# Nanobody design trials against mouse SFRP5

The target is the NTR domain of mouse secreted frizzled-related protein 5.

Target sequence: CAQCEMEHSADGLMEQMCSSDFVVKMRIKEIKIDNGDRKLIGAQKKKKLLKAGPLKRKDTKKLVLHMKNGASCPCPQLDNLTGSFLVMGRKVEGQLLLTAVYRWDKKNKEMKFAVKFMFSYPC

Starting nanobody, numbered sequentially along the chain: QVQLQESGGGLVQAGGSLRLSCAASGRSIKNFFMGWYRQAPGKEREFVATIDSDGDTLYADSVKGRFTISRDNAKNTVYLQMNSLKPEDTAVYYCAAVKLYDSDDDDYYVTATVYWGQGTQVTVSS

Structure prediction before any mutation:
Amino acid sequence: CAQCEMEHSADGLMEQMCSSDFVVKMRIKEIKIDNGDRKLIGAQKKKKLLKAGPLKRKDTKKLVLHMKNGASCPCPQLDNLTGSFLVMGRKVEGQLLLTAVYRWDKKNKEMKFAVKFMFSYPC
Amino acid sequence: QVQLQESGGGLVQAGGSLRLSCAASGRSIKNFFMGWYRQAPGKEREFVATIDSDGDTLYADSVKGRFTISRDNAKNTVYLQMNSLKPEDTAVYYCAAVKLYDSDDDDYYVTATVYWGQGTQVTVSS
């Protein structure tokens, strides 16, 4: 499943951010399974909206991202919900669909550069 | 409040070398994310190299092994050493400084200030 296939280079991260409608650094409160899908429910606090896309400020208070058929998707970065995640998605017909999820690592220079680079790089 | 001025561009034959400088004024850049970008005629501006406040670097694949970015915070200056130049490196080279501003608020946007230099022309003849 593509949402959990990790890209570790700065170039790959930047392309993923550019192809996604929005990018948020957030904590994940819980994951629910519904009819084979996963719902990633964001915590209310400690969100940083890096790429707003179609999201309004009030949308960020109750972020729920959907993974179609996500119950069958191996996603080892989601086995432990401690810490923060870099979450990317697309808005389709009123739903927020997950396009990628990465565990945030403050020592990962590729990730730090990709975030800073997005502000200076036109997609 | 940061002004950037590039220098060191010019005409050089393929295989040659150039060193670009980006002098900053107005504020210290020691806590800024600094980068070099380039734009050839009729093309989009593209990433070349970046250096963070801790001195960690990243390069575009097309310049890796040939270009080196460095910073001298005491001189408030960033450099791009360009070796083994190719005609494909012909472009206007721009320096950029990026400062991110975080807030402690629960529901906020990350904001950034980006400063651009005016650019310096590099022309590599075959």
């Amino acid at each position: 499943c593509a949402q959990c296939e990790m890209e570790h280079s700065a170039d790959g991260l930047m392309e993923q951010m550019c192809s996604s409608d929005f990018v948020v650094k957030m904590r994940i409160k819980e994951i629910k399974i519904d009819n084979g899908d996963r719902k990633l429910i964001g915590a209310q606090k400690k969100k940083k909206l890096l790429k707003a896309g179609p999201l309004k400020r009030k949308d960020t208070k109750k972020l729920v991202l959907h993974m179609k058929n996500g119950a069958s998707c191996p996603c080892p970065q989601l086995d432990n919900l401690t810490g923060s995640f870099l979450v990317m998605g697309r808005k389709v017909e009123g739903q927020l669909l997950l396009t990628a999820v990465y565990r945030w690592d403050k020592k990962n220079k590729e990730m730090k550069f990709a975030v800073k680079f997005m502000f200076s790089y036109p997609c | 409040q940061v002004q950037l001025q590039e220098s060191g561009g010019g005409l050089v034959q393929a295989g040659g070398s150039l060193r670009l400088s980006c002098a900053a004024s107005g504020r210290s850049i020691k806590n800024f994310f600094m980068g070099w970008y380039r734009q050839a005629p009729g093309k989009e501006r593209e990433f070349v190299a970046t250096i963070d406040s801790d001195g960690d670097t990243l390069y575009a694949d097309s310049v890796k092994g040939r270009f080196t970015i460095s910073r001298d915070n005491a001189k408030n200056t960033v450099y791009l050493q360009m070796n083994s130049l190719k005609p494909e490196d012909t472009a206007v080279y721009y320096c950029a400084a990026v400062k991110l501003y975080d807030s402690d608020d629960d529901d906020y946007y990350v904001t950034a200030t980006v400063y651009w230099g005016q650019g310096t022309q590099v022309t590599v003849s075959s």

All structures and shifts in binding here are computed, not measured.

## Trial 1: D106E and D107W

The predicted effect of D106E with D107W on binding is neutral. These changes lengthen one acidic side chain in CDR3 and make its neighbor aromatic. Neither version docks reliably, so the starting design remains the incumbent.

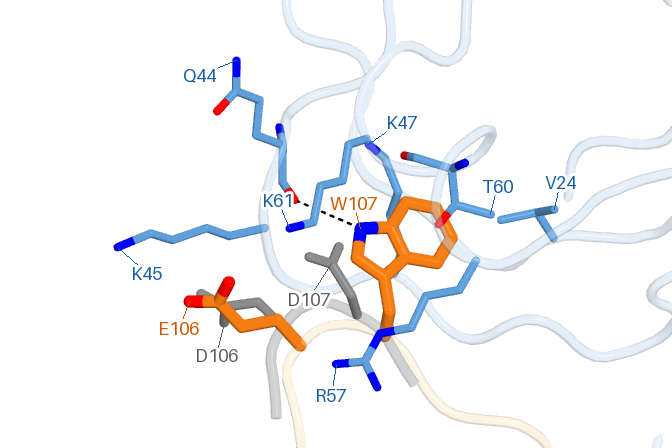
D106E and D107W near target Lys45, Lys47 and Arg57, with old side chains gray, new ones orange and target residues blue. The close-ups each come from a single predicted structure, whose polar contacts are dashed; the text counts only contacts that most of the models share.

## Trial 2: L58N

With L58N, the binder is expected to grip the target about as well as before. A polar amide replaces a hydrophobic side chain in CDR2, but the binding mode stays undefined. The change is dropped.

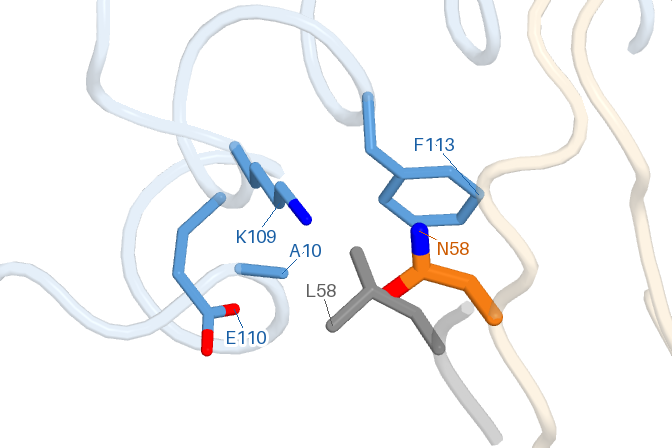
L58N with target Ala10, Lys109, Glu110 and Phe113.

## Trial 3: V98K and Y108D

Together, V98K and Y108D weaken predicted binding. Both add charged side chains to CDR3. With no dependable placement before or after, contacts cannot explain the loss, and neither change can be singled out. The incumbent stays.

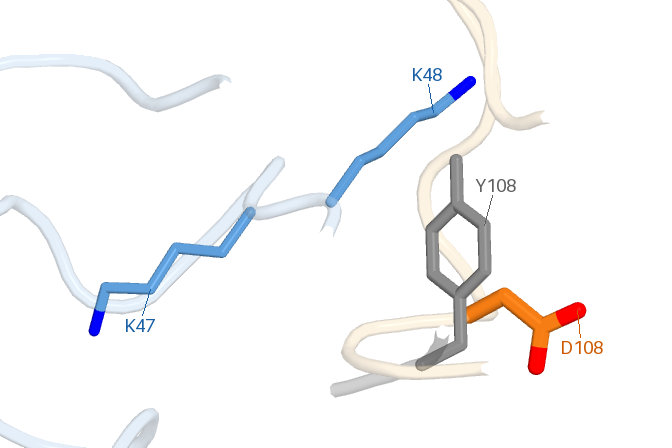
Y108D with target Lys47 and Lys48.

## Trial 4: D102R

The D102R variant should bind about as well as the incumbent. Reversing this CDR3 charge leaves the docking unresolved, and the binder keeps Asp102.

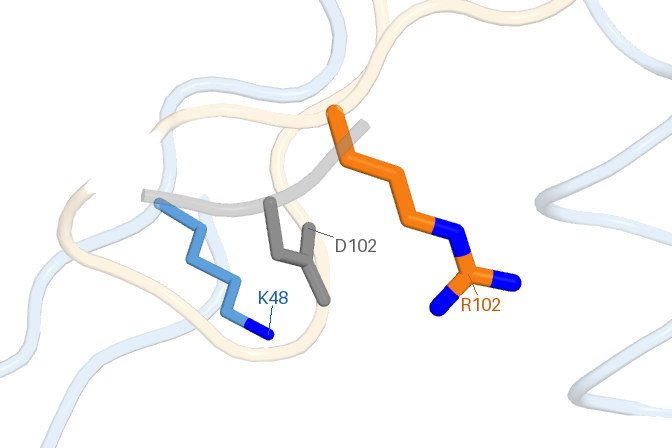
D102R with target Lys48.

## Trial 5: F33Y

Per the model, F33Y probably does not alter affinity. It adds a hydroxyl to a CDR1 ring, but a binder that still finds no settled site reveals little about this position's preferences. Phe33 stays in the incumbent.

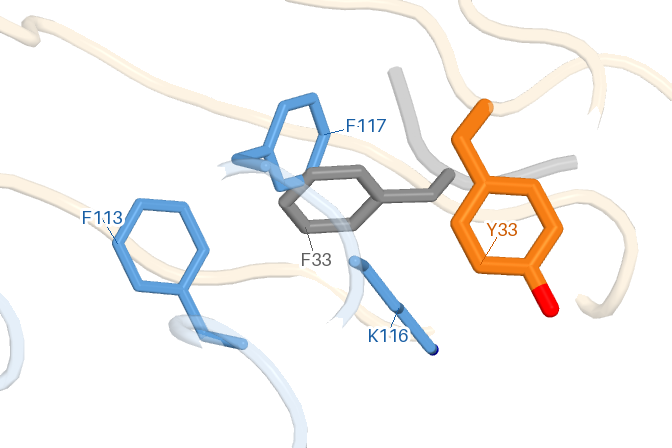
F33Y with target Phe113, Lys116 and Phe117.

## Trial 6: L58K and L100Y

The binder bearing L58K and L100Y is predicted to engage the target far more tightly than the incumbent does. A defined complex now emerges. In CDR2, Lys58 forms a salt bridge with target Asp11 and rests against target Phe113. Lysine suits such a spot because its charged tip sits on a long hydrocarbon stem.

In CDR3, Tyr100 lies against Val115, Lys116 and Phe119 of a target helix. This trial alone cannot divide the credit, and both changes enter the new incumbent.

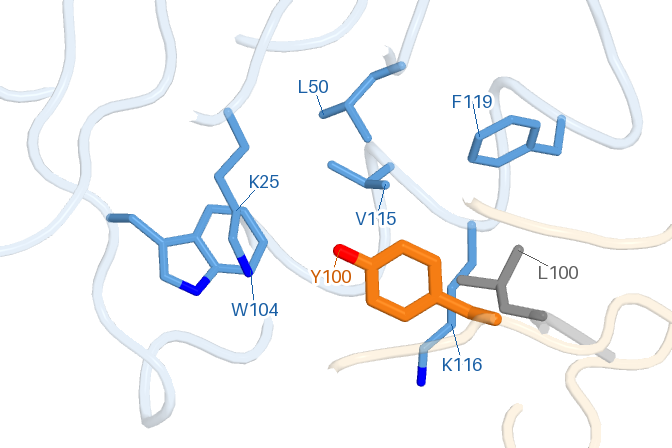
L100Y with target residues including Val115, Lys116 and Phe119.

## Trial 7: V110Q

The computed effect of V110Q on binding is neutral. Val110 in CDR3 only grazes target Lys48, whereas the longer glutamine settles against it. Elsewhere, binder Asp52 reaches target Phe113, while binder Asp54 loses its salt bridge to target Lys109. Gains and losses may cancel, and the change is not kept.

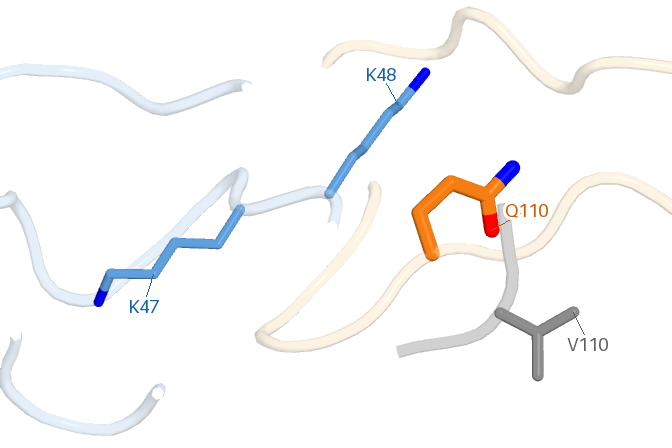
V110Q with target Lys47 and Lys48.

## Trial 8: D107G

With D107G, the modelled binder grips the target less well. Asp107 in CDR3 leans on target Lys45 and hydrogen-bonds to the backbone of target Lys46, while glycine holds no lasting contact. The salt bridge from binder Asp104 to target Lys25 also disappears. An acid plausibly suits this lysine-rich target loop, and glycine may also loosen CDR3. The incumbent stands.

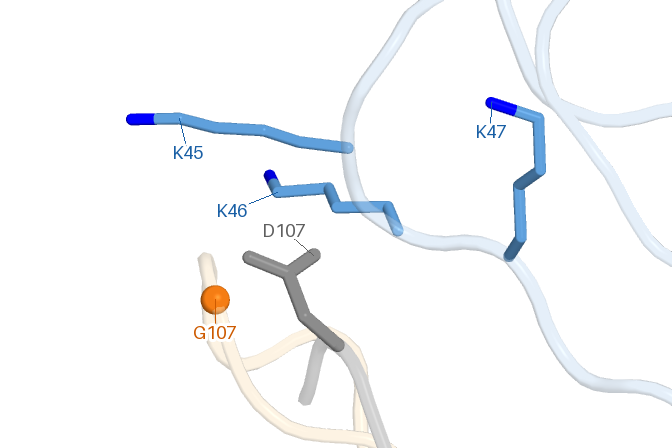
D107G with target Lys45, Lys46 and Lys47.

## Trial 9: F33H

F33H greatly weakens predicted binding. Phe33 in CDR1 nestles against target Phe113, Lys116 and Phe117, and with histidine there the binder no longer docks convincingly. The imidazole ring is probably too polar for this largely hydrophobic helix face. The change is rejected.

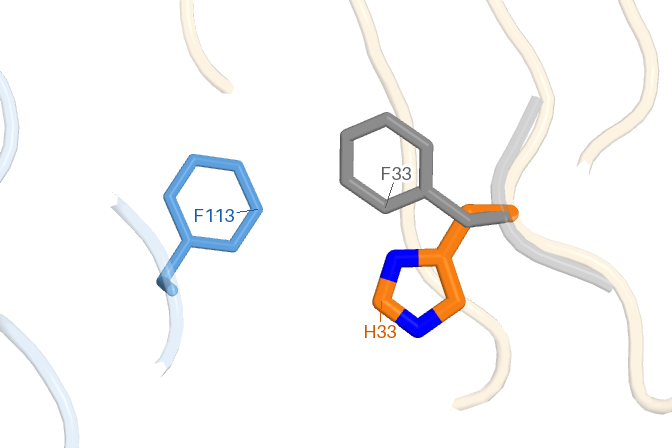
F33H with target Phe113, the old binder overlaid on the new pose.

## Trial 10: Y100L

The Y100L variant should bind about as well as the incumbent. The restored leucine still touches target Val115 and Lys116, and trades target Phe119 for Trp104 and Lys112. Either bulky side chain seems adequate here.

This variant differs from the start only by L58K, so that change appears to account for most of the gain in trial 6. The incumbent retains Tyr100.

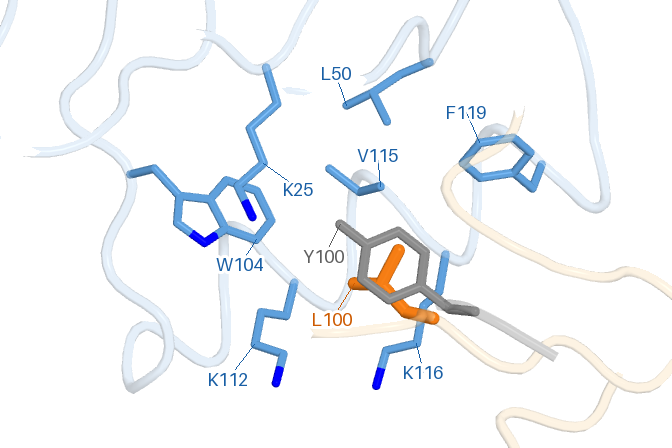
Y100L with target residues including Trp104, Lys112, Val115, Lys116 and Phe119.

## Trial 11: K58L and D102E

Per the model, K58L with D102E probably lowers affinity sharply. In the incumbent, Lys58 pairs with target Asp11, and Asp102 forms salt bridges with target Lys25 and Lys112. The variant has no trustworthy placement. Glutamate preserves a charge while leucine removes one, making K58L the likelier cause, though this trial does not separate them. Both are discarded.

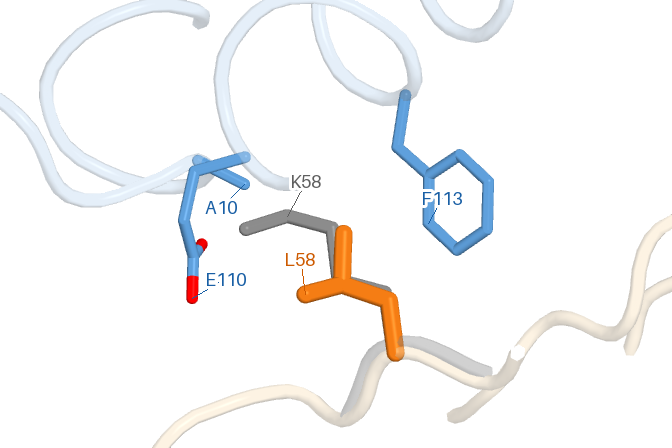
K58L with target Ala10, Glu110 and Phe113, the old binder superimposed on the new pose.

## Trial 12: Y108S

The binder bearing Y108S is expected to engage the target about as tightly as the incumbent does. Tyrosine and serine alike only brush target Lys47 and Lys48, suggesting that this CDR3 ring contributes little. Contacts shift elsewhere without net benefit, and the incumbent is unchanged.

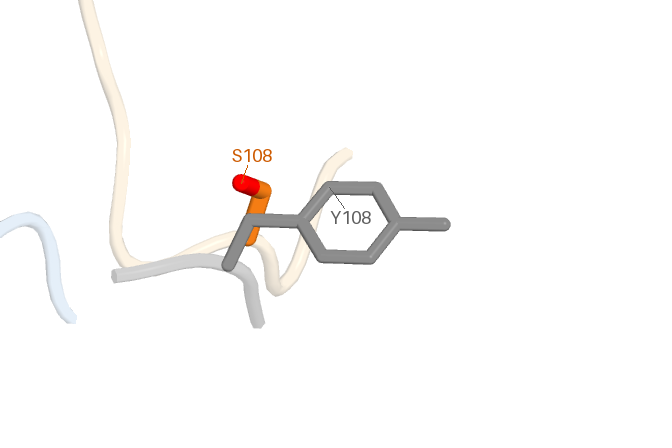
Y108S, with no target residue near enough to draw.

## Trial 13: V98D

The predicted effect of V98D on binding is strongly negative. Val98, at the base of CDR3, sits against target Ser120, and with aspartate the complex loses its definition. Burying a charge here is probably costly. That reading also fits trial 3, although V98K is not tested alone there. The binder keeps Val98.

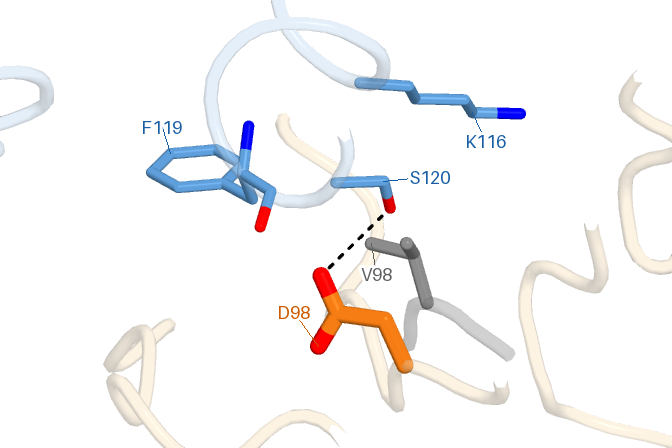
V98D with target Lys116, Phe119 and Ser120.

## Trial 14: F33L

With F33L, the binder is predicted to grip the target better. Leu33 meets target Phe113, Lys116 and Phe117, just as phenylalanine does. In the framework, Tyr37 shifts from target Tyr121 to Pro122, and binder Trp116 reaches target Ser120. Binder Asp52 and Asp54 lose their salt bridges to target Lys116 and Lys109, respectively.

Leucine is smaller than phenylalanine and, unlike histidine, nonpolar, so it may preserve the hydrophobic contact while letting the framework seat better. This variant becomes the incumbent.

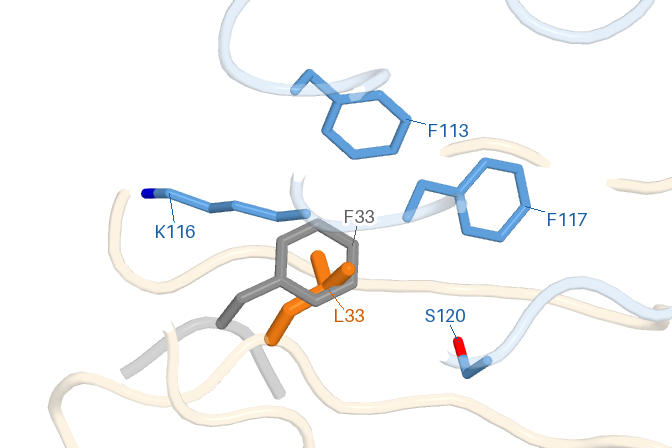
F33L with target Phe113, Lys116, Phe117 and Ser120.

## Trial 15: T50N

T50N severely weakens modelled binding. Thr50 in CDR2 presses against target Phe117, whereas the asparagine variant cannot be placed with confidence. Threonine's methyl group probably suits the aromatic ring better than a longer, polar amide does. The change is dropped.

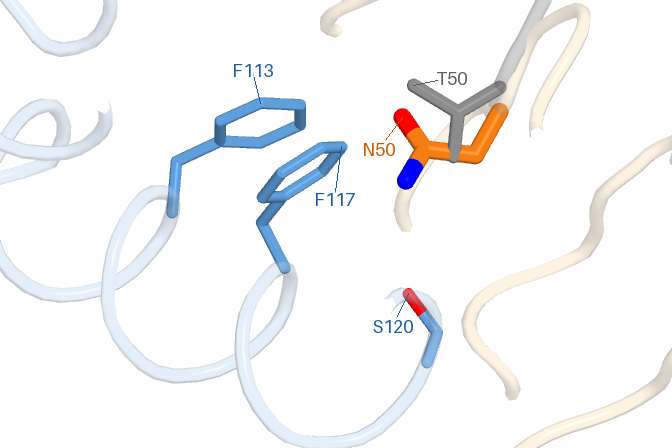
T50N with target Phe113, Phe117 and Ser120.

## Trial 16: K58L

The K58L variant should bind far less tightly than the incumbent. Binder Lys58 bridges to target Asp11 and lies along target Phe113 and Phe117. Substituting leucine, now with no accompanying change, is enough to unsettle the docking. Hydrophobic bulk apparently cannot replace the charge pair, and the lysine stays.

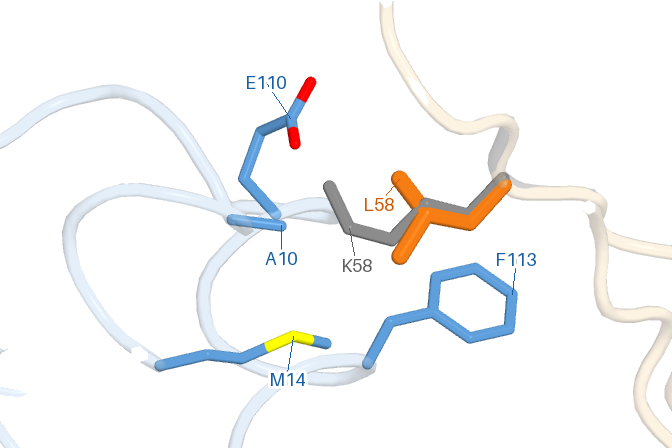
K58L with target Ala10, Met14, Glu110 and Phe113, the old binder overlaid on the new pose.

## Trial 17: D54G

Per the model, D54G probably boosts affinity slightly. Neither residue at this CDR2 position keeps a stable contact with the target. Elsewhere, binder Asp107 stops leaning on target Lys45, and binder Thr111 parts from target Lys48. The contacts do not explain the small gain, but the change is carried into the incumbent.

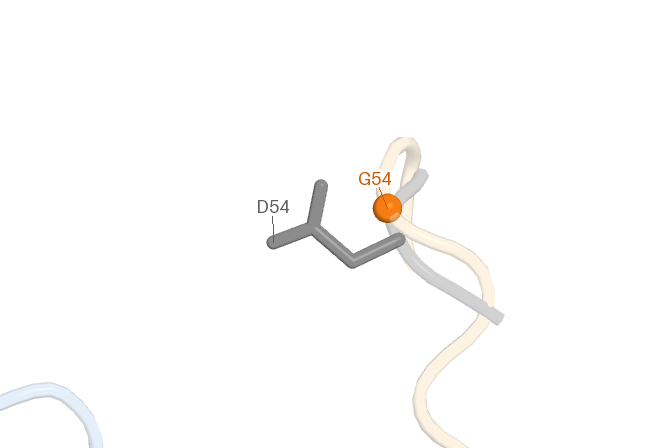
D54G, with no target residue within drawing range.

## Trial 18: K58Y

The binder bearing K58Y is computed to engage the target far less tightly than the incumbent does. Where lysine joins target Asp11 and touches target Phe113, tyrosine yields no reliable complex. Leucine, asparagine and tyrosine all lack a positive charge and all leave the docking uncertain, which points to the salt bridge as an anchor. The change is rejected.

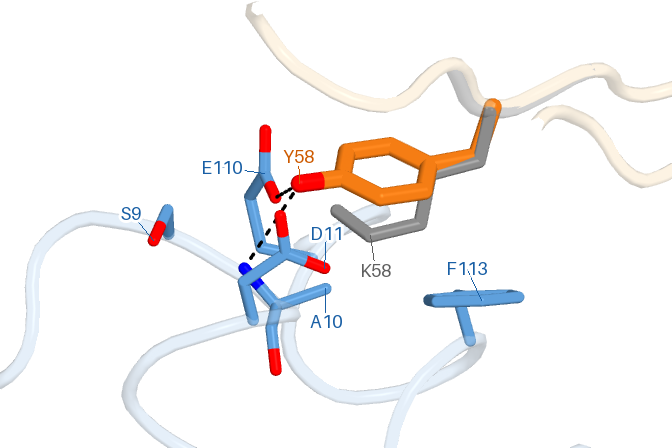
K58Y with target residues including Asp11, Glu110 and Phe113, the old binder superimposed on the new pose.

## Final design: F33L, D54G, L58K and L100Y

The best design overall comes from trial 17. Its predicted binding is far better than that of the start, and its interface is modelled with moderate confidence.

Final sequence: QVQLQESGGGLVQAGGSLRLSCAASGRSIKNFLMGWYRQAPGKEREFVATIDSGGDTKYADSVKGRFTISRDNAKNTVYLQMNSLKPEDTAVYYCAAVKYYDSDDDDYYVTATVYWGQGTQVTVSS

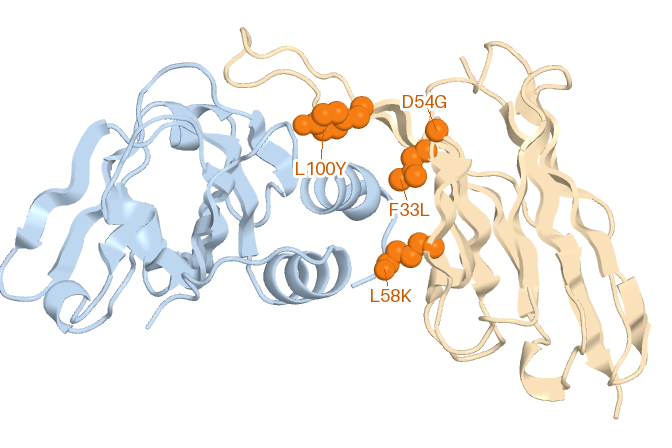
The whole final complex, with the target pale blue, the binder pale orange and side chains that differ from the start as orange spheres.

## What this target wants from a binder

The predictions favor a charge anchor beside a hydrophobic patch. The clearest preference is for lysine at binder position 58, pairing with target Asp11 while lying against target Phe113. At binder position 33, on target Phe113 and Phe117, they favor a nonpolar side chain, with leucine ahead of phenylalanine. Compact Thr50 and Val98 are also worth preserving in the binder, and position 100 accepts tyrosine or leucine.

Other modelled contacts are untested by any change. Framework Phe47 meets target Phe117 and Tyr121, and framework Tyr37 and Trp116 meet target Ser120. In CDR3, Thr111, Ala112 and Val114 gather around target Phe119, while binder Tyr101 and Ser103 form backbone hydrogen bonds with target Lys48.

The predictions argue against giving the binder an uncharged residue at 58, histidine at 33, asparagine at 50, aspartate at 98 or, less severely, glycine at 107. They tolerate serine at 108 and glutamine at 110, and slightly favor glycine at 54.